# Nanobody swaps against a Streptomyces STAS domain-containing protein

The target is a STAS domain-containing protein from Streptomyces: MSLDGAVTTSRDAGAVTDGQVGGRLPDRTAVARYEAHGTGVVVAHGSYDMQTVAPLATALGTAAEKYRKVVLDVSGVTFADSSFLNLLILTHRTTDLRLAGPTPQVKRILEITGVDTVLEVRETVEDAAAC

The starting nanobody, numbered sequentially along its chain, is: QVQLQESGGGLVQAGGSLRLSCAASGYTFGIAAIAWYRQAPGKEREFVAAIYRDGDTDYADSVKGRFTISRDNAKNTVYLQMNSLKPEDTAVYYCAALRVLDGRFYNYWGQGTQVTVSS

Backbone model:
Amino acid sequence: MSLDGAVTTSRDAGAVTDGQVGGRLPDRTAVARYEAHGTGVVVAHGSYDMQTVAPLATALGTAAEKYRKVVLDVSGVTFADSSFLNLLILTHRTTDLRLAGPTPQVKRILEITGVDTVLEVRETVEDAAAC
Amino acid sequence: QVQLQESGGGLVQAGGSLRLSCAASGYTFGIAAIAWYRQAPGKEREFVAAIYRDGDTDYADSVKGRFTISRDNAKNTVYLQMNSLKPEDTAVYYCAALRVLDGRFYNYWGQGTQVTVSS
């Protein structure tokens, strides 16, 4: 992983059997994880930039080590920049990363940058996991 | 490597208009989108409007019909025409550029310009 060394405090939910709800945490940049049908699911919430991306990077890295397929639920993502996009591409190099539920603005960014031609993007976690 | 300079902010009465400018200088190859964001005190930064390299545009629901984003390629400048301004439009407005180069993504931000809408 060649990400810059930006580090932020994050809540670590532990392995996929932790008591995380399948929804988002109330934190501004909270990250939650769970498992569905041998697929790791990471739930992102809030805004992501150079200052805030580290907890998500840790969660995706952990999931990528354990699962060959990982779905990132981005339905709670309100702001994402190049740091977010670069993290997606980097993660995809190590696992089959799929995206679920982008807002219209995020979806447009995925389209104009071509990320949607590299990663599967679906409306729901279930669809992203099945494809 | 890309520098963005906002201008045009200020104080205006509700119902009034302002035009923000975002002038880009430096190496502009690979810019896929230029967008305006805003941040009010105590709130998260929120998307306002974007213009993409293919000329398509997008707007937050809260500004549709009142704000128009446009581009003058000869001047490397993007404009945000803000009409029918409301007190809730009060914020620091930021211009941002998204570059795609060699499969990597880069963001550049201006310093922001204050817009204050008085009732």

All structures are computed, and the effects on binding are predictions that no experiment has tested.

## Leu98Asp and Phe105Trp

The first design makes two swaps in the binder's CDR3 loop. Leu98 rests against target Leu85 and Ile109. Phe105 contacts target Ser82, Leu85, Asn86, Ile89, Thr113 and Val115, and its backbone hydrogen-bonds to Asn86. The pair is predicted to be strongly deleterious, and no reliable complex emerges. Burying a charge among nonpolar groups is probably costly, and tryptophan may be too large.

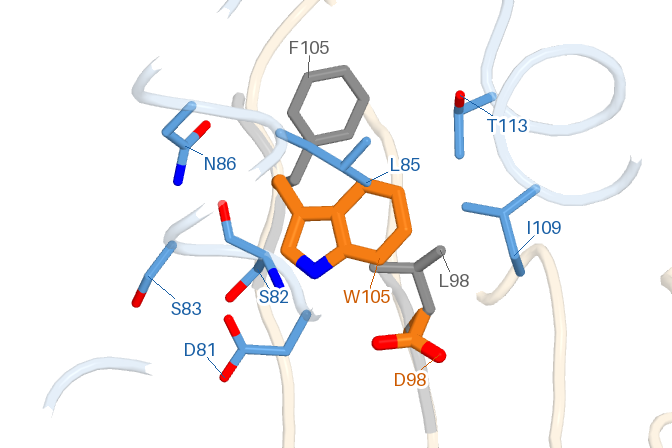
Leu98Asp and Phe105Trp are overlaid on the earlier pose near target Leu85, Asn86 and Ile109, with old side chains gray, new ones orange and target residues blue. Dashes in these pictures mark polar contacts in a single prediction; the description keeps to bonds found in a majority of the models.

## Phe105Ala and Asn107Ser

This design shortens both Phe105 and its CDR3 neighbor Asn107, which touches target Asp81 and hydrogen-bonds to Ser82. Predicted affinity is far lower. The binding mode is uncertain, but alanine probably cannot cover the surface that the ring did.

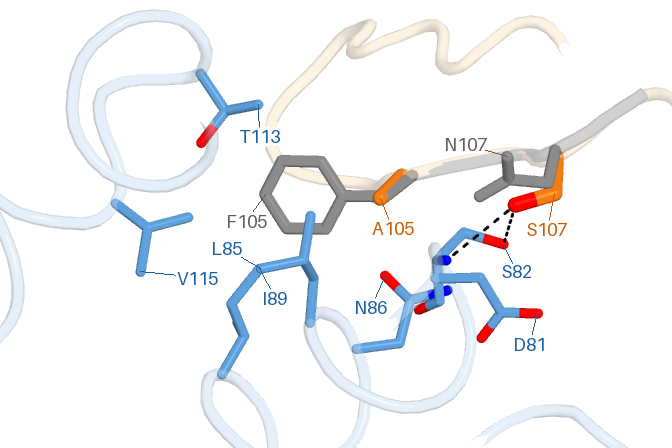
Phe105Ala and Asn107Ser appear with target Asp81, Ser82 and Leu85.

## Arg53Val and Asp54Trp

In CDR2, Arg53 touches target Ile112 and hydrogen-bonds to its backbone, while Asp54 forms a salt bridge with target Arg108. Making both hydrophobic is predicted to impair binding severely. No dependable pose results, perhaps because these side chains fit poorly where polar ones sat.

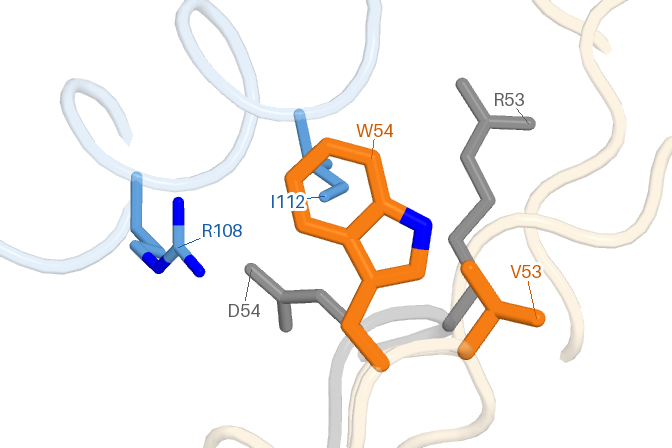
Arg53Val and Asp54Trp are overlaid on the earlier pose beside target Arg108 and Ile112.

## Leu98Asn and Phe105Tyr

The two CDR3 residues that meet target Leu85 receive uncharged polar groups. Predicted affinity falls sharply, leaving the nanobody without a clear placement. An amide or hydroxyl may lose its water here without finding a hydrogen-bond partner.

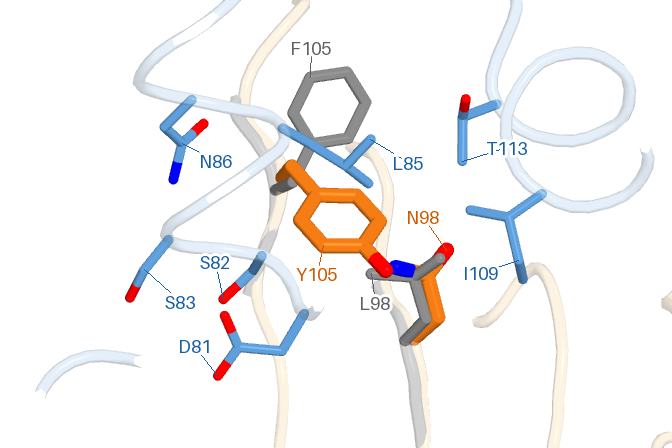
Leu98Asn and Phe105Tyr are placed on the earlier pose near target Leu85, Ile109 and Thr113.

## Asp58Leu and Tyr106Arg

Asp58 in CDR2 only grazes target Pro104, Gln105 and Arg108, and Tyr106 in CDR3 brushes target Ser82. The swaps are predicted to be neutral and are not kept. Leu58 settles against target Gln105, which gains a hydrogen bond from binder Tyr37, while Arg106 stays marginal. These peripheral changes seem to add little overall.

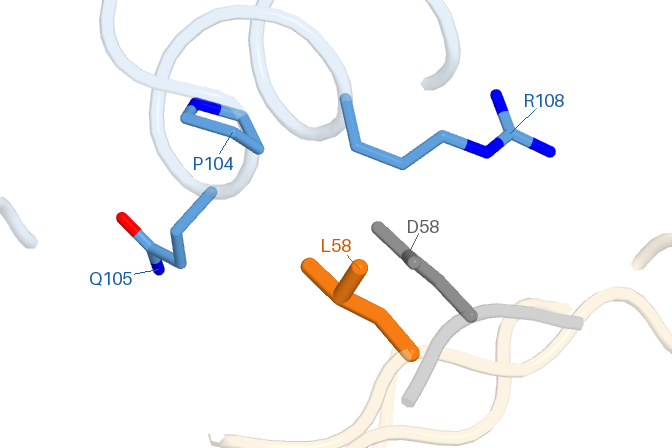
Asp58Leu is shown with target Pro104, Gln105 and Arg108.

## Asp54Tyr and Leu98Val

One swap removes an acid paired with target Arg108, and the other shortens the leucine lying against target Leu85 and Ile109. Together they are predicted to be highly deleterious, with no trustworthy pose. Valine may lack leucine's reach, although the bulky tyrosine could equally be responsible.

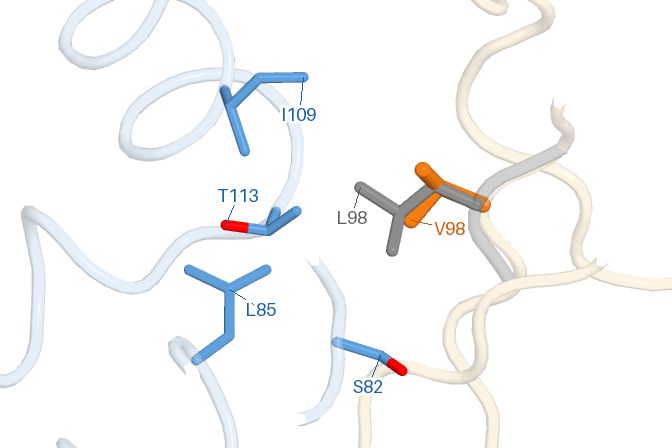
Leu98Val is overlaid on the earlier pose near target Leu85 and Ile109.

## Phe105Pro and Tyr106Leu

Both of these CDR3 rings are replaced, one extensively engaged around target Leu85 and Asn86, the other scarcely reaching Ser82. Predicted affinity is much lower, and the complex is poorly defined. Proline is the likelier cause, since it removes the aromatic surface and the backbone NH while constraining the loop.

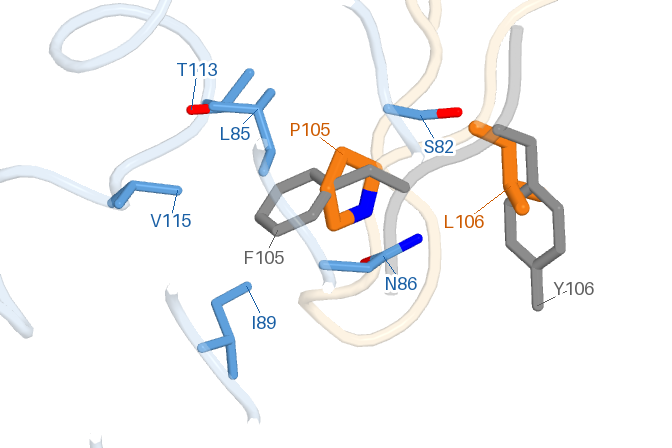
Phe105Pro and Tyr106Leu appear with target Ser82, Leu85 and Asn86.

## Arg53Asn and Asp54Thr

Small polar residues replace the CDR2 pair that contacts target Ile112 and Arg108. Predicted affinity is about the same, so the starting nanobody remains the running best. The pose shifts: Asn53 only brushes Ile112, Thr54 has no lasting contact, and binder Asp58 gains a salt bridge to Arg108. That bridge may compensate, and neither original side chain appears indispensable.

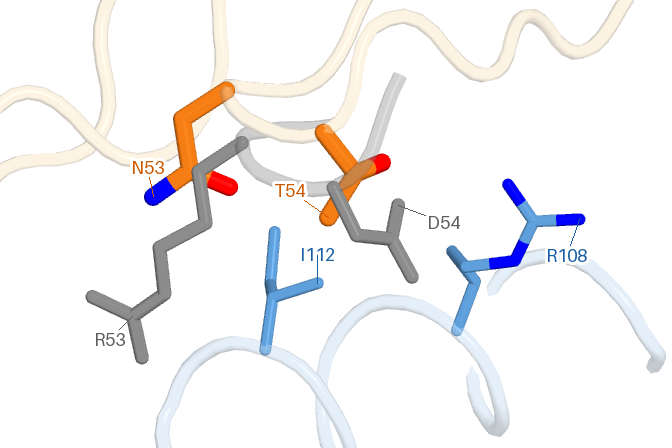
Arg53Asn and Asp54Thr are shown beside target Arg108 and Ile112.

## Tyr52Phe and Phe105Ala

Tyr52 in CDR2, which lies against target Arg108 and Ile112, loses its hydroxyl, and binder Phe105 again loses its ring. The design is predicted to impair binding greatly and yields no credible pose. Its resemblance to the earlier Phe105Ala design points toward the missing ring, without isolating it.

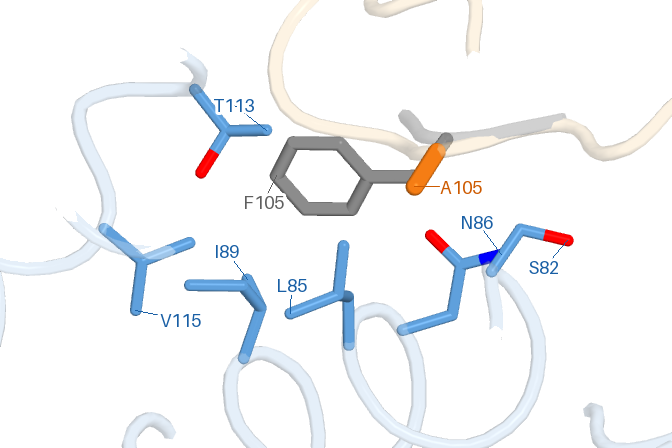
Phe105Ala is placed on the earlier pose among target Leu85, Ile89 and Val115.

## Tyr52Gln and Phe105Asn

The same aromatic residues, covering target Ile112 and the patch around Leu85, now become amides. The predicted effect is strongly deleterious. Contacts cannot be assigned reliably, but smaller polar groups would plausibly cover these nonpolar surfaces poorly.

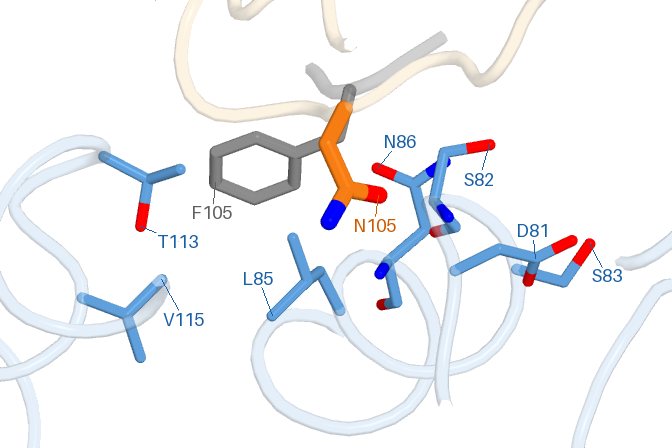
Phe105Asn is overlaid on the earlier pose near target Leu85, Asn86 and Val115.

## Arg104Pro and Asn107His

Within CDR3, Arg104 lightly touches target Asn86, and Asn107 hydrogen-bonds to target Ser82. With both swapped, predicted affinity is far lower and no settled pose is found. Proline might distort the loop beside binder Phe105, though this design alone cannot separate its effect from that of histidine.

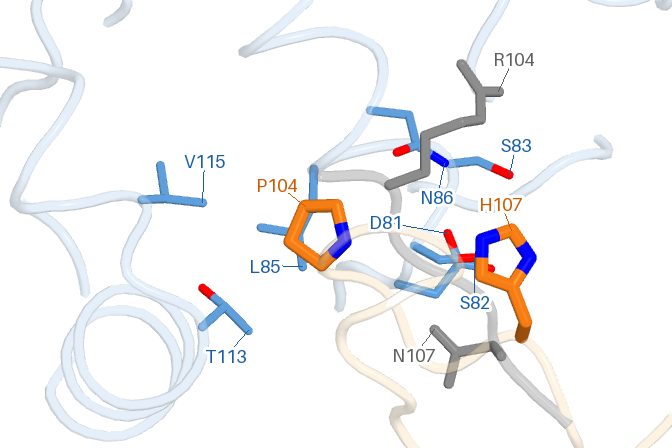
Arg104Pro and Asn107His are placed on the earlier pose near target Asp81, Ser82 and Asn86.

## Phe29Ser and Asn107His

The same histidine swap beside target Asp81 and Ser82 is now paired with a change at Phe29, a CDR1 residue with no persistent target contact. The design is predicted to be beneficial and becomes the running best, carrying both swaps forward.

His107 keeps the Asp81 contact and the hydrogen bonds to Ser82 that involve backbone atoms, but loses the one between side chains. Ser29 remains out of steady contact, so the contacts do not explain the gain. Histidine is evidently tolerated, which makes Arg104Pro the likelier problem in the preceding design.

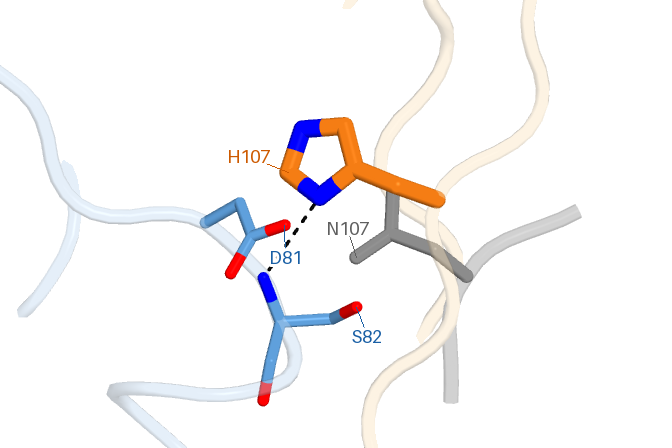
Asn107His is shown with target Asp81 and Ser82.

## Asp54Lys and Leu98Tyr

In the running best, Asp54 pairs with target Arg108, and Leu98 contacts target Leu85, Ile109 and Thr113. Swapping them is predicted to impair binding severely, and no convincing complex forms. Lysine may repel Arg108, while tyrosine may crowd a space suited to leucine.

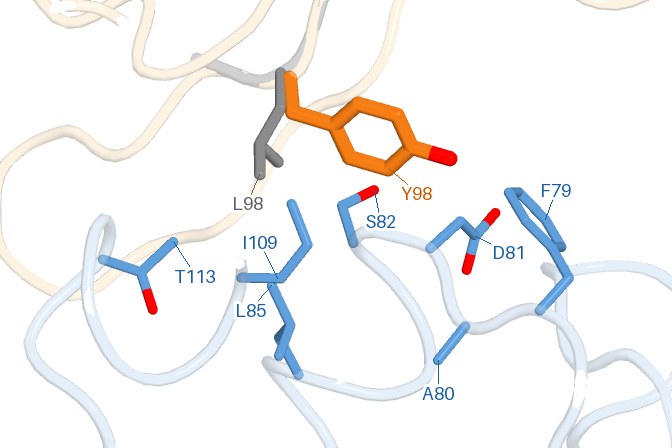
Leu98Tyr is overlaid on the earlier pose among target Leu85, Ile109 and Thr113.

## Arg53Lys and Arg104Gly

Two binder arginines change, one hydrogen-bonded to the backbone of target Ile112 and the other grazing target Asn86. Predicted affinity is lower, and the swaps are dropped. Lys53 still touches Ile112 but lacks the hydrogen bond, and Gly104 stays marginal. The lost bond may matter, although Arg53Asn also lost it in a neutral design with a shifted pose. Glycine may instead loosen CDR3.

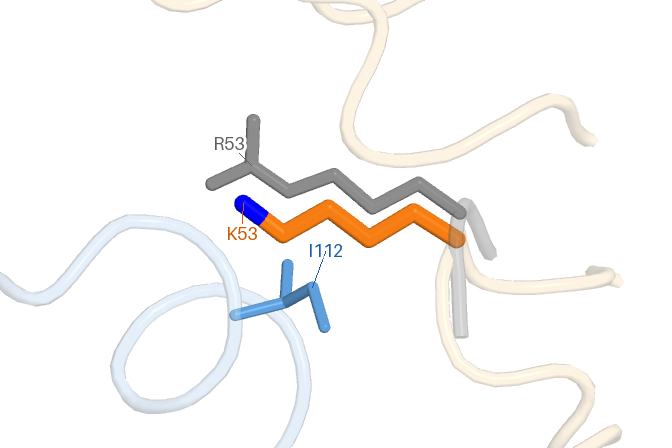
Arg53Lys appears beside target Ile112.

## Ala32Leu and Tyr52Lys

Ala32 in CDR1 touches target Ile112, and Tyr52 in CDR2 touches both Ile112 and Arg108. The swaps are predicted to improve binding greatly, and both join the running best.

Leu32 reaches target Thr113 as well as Ile112, while Lys52 stays against Ile112 and forms a salt bridge with target Glu111. The pose shifts, bringing binder Ala33 onto Ile112 and letting binder Glu44 hydrogen-bond to target Thr78. Binder Phe47 moves from target Gln105 to Arg108, and binder Arg53 releases Ile112. Fuller nonpolar packing and the new charge pair plausibly contribute, but neither swap is tested alone.

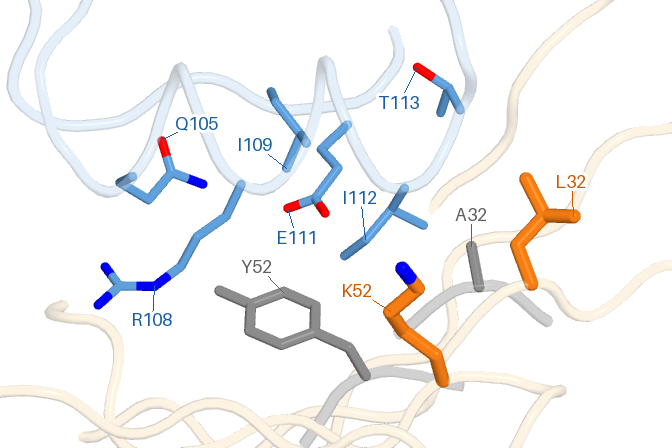
Ala32Leu and Tyr52Lys are shown with target Arg108, Glu111, Ile112 and Thr113.

## Phe29Ser, Ala32Leu, Tyr52Lys and Asn107His together

The best design overall, with far higher predicted affinity than the start, is: QVQLQESGGGLVQAGGSLRLSCAASGYTSGILAIAWYRQAPGKEREFVAAIKRDGDTDYADSVKGRFTISRDNAKNTVYLQMNSLKPEDTAVYYCAALRVLDGRFYHYWGQGTQVTVSS

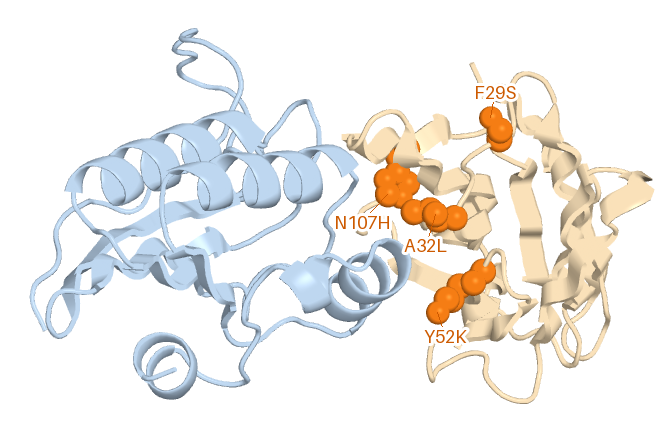
The whole complex shows the target in pale blue and the binder in pale orange, with side chains changed from the start as orange spheres.

The predictions favor a binder that covers the target's helical surface around Leu85, Ile109, Ile112, Thr113 and Val115 with well-fitted nonpolar side chains: phenylalanine at 105 and leucines at 98 and 32. Framework aromatics Tyr37 and Trp109 extend this cover to target Phe79.

Around that core, the favored residues are polar partners. Binder Lys52 and Asp58 pair with target Glu111 and Arg108, respectively. Hydrogen bonds join binder His107 to target Ser82, binder Tyr37 to target Gln105, and binder Glu44 to target Ser47 and Thr78.

The predictions argue against changing the size or polarity of binder Leu98 or Phe105, since every design that does so fares far worse, although always with a second swap present. More tentatively, they disfavor proline or glycine at binder position 104 and aromatic or positive side chains at 54, whereas small polar residues at 53 and 54 are tolerated together.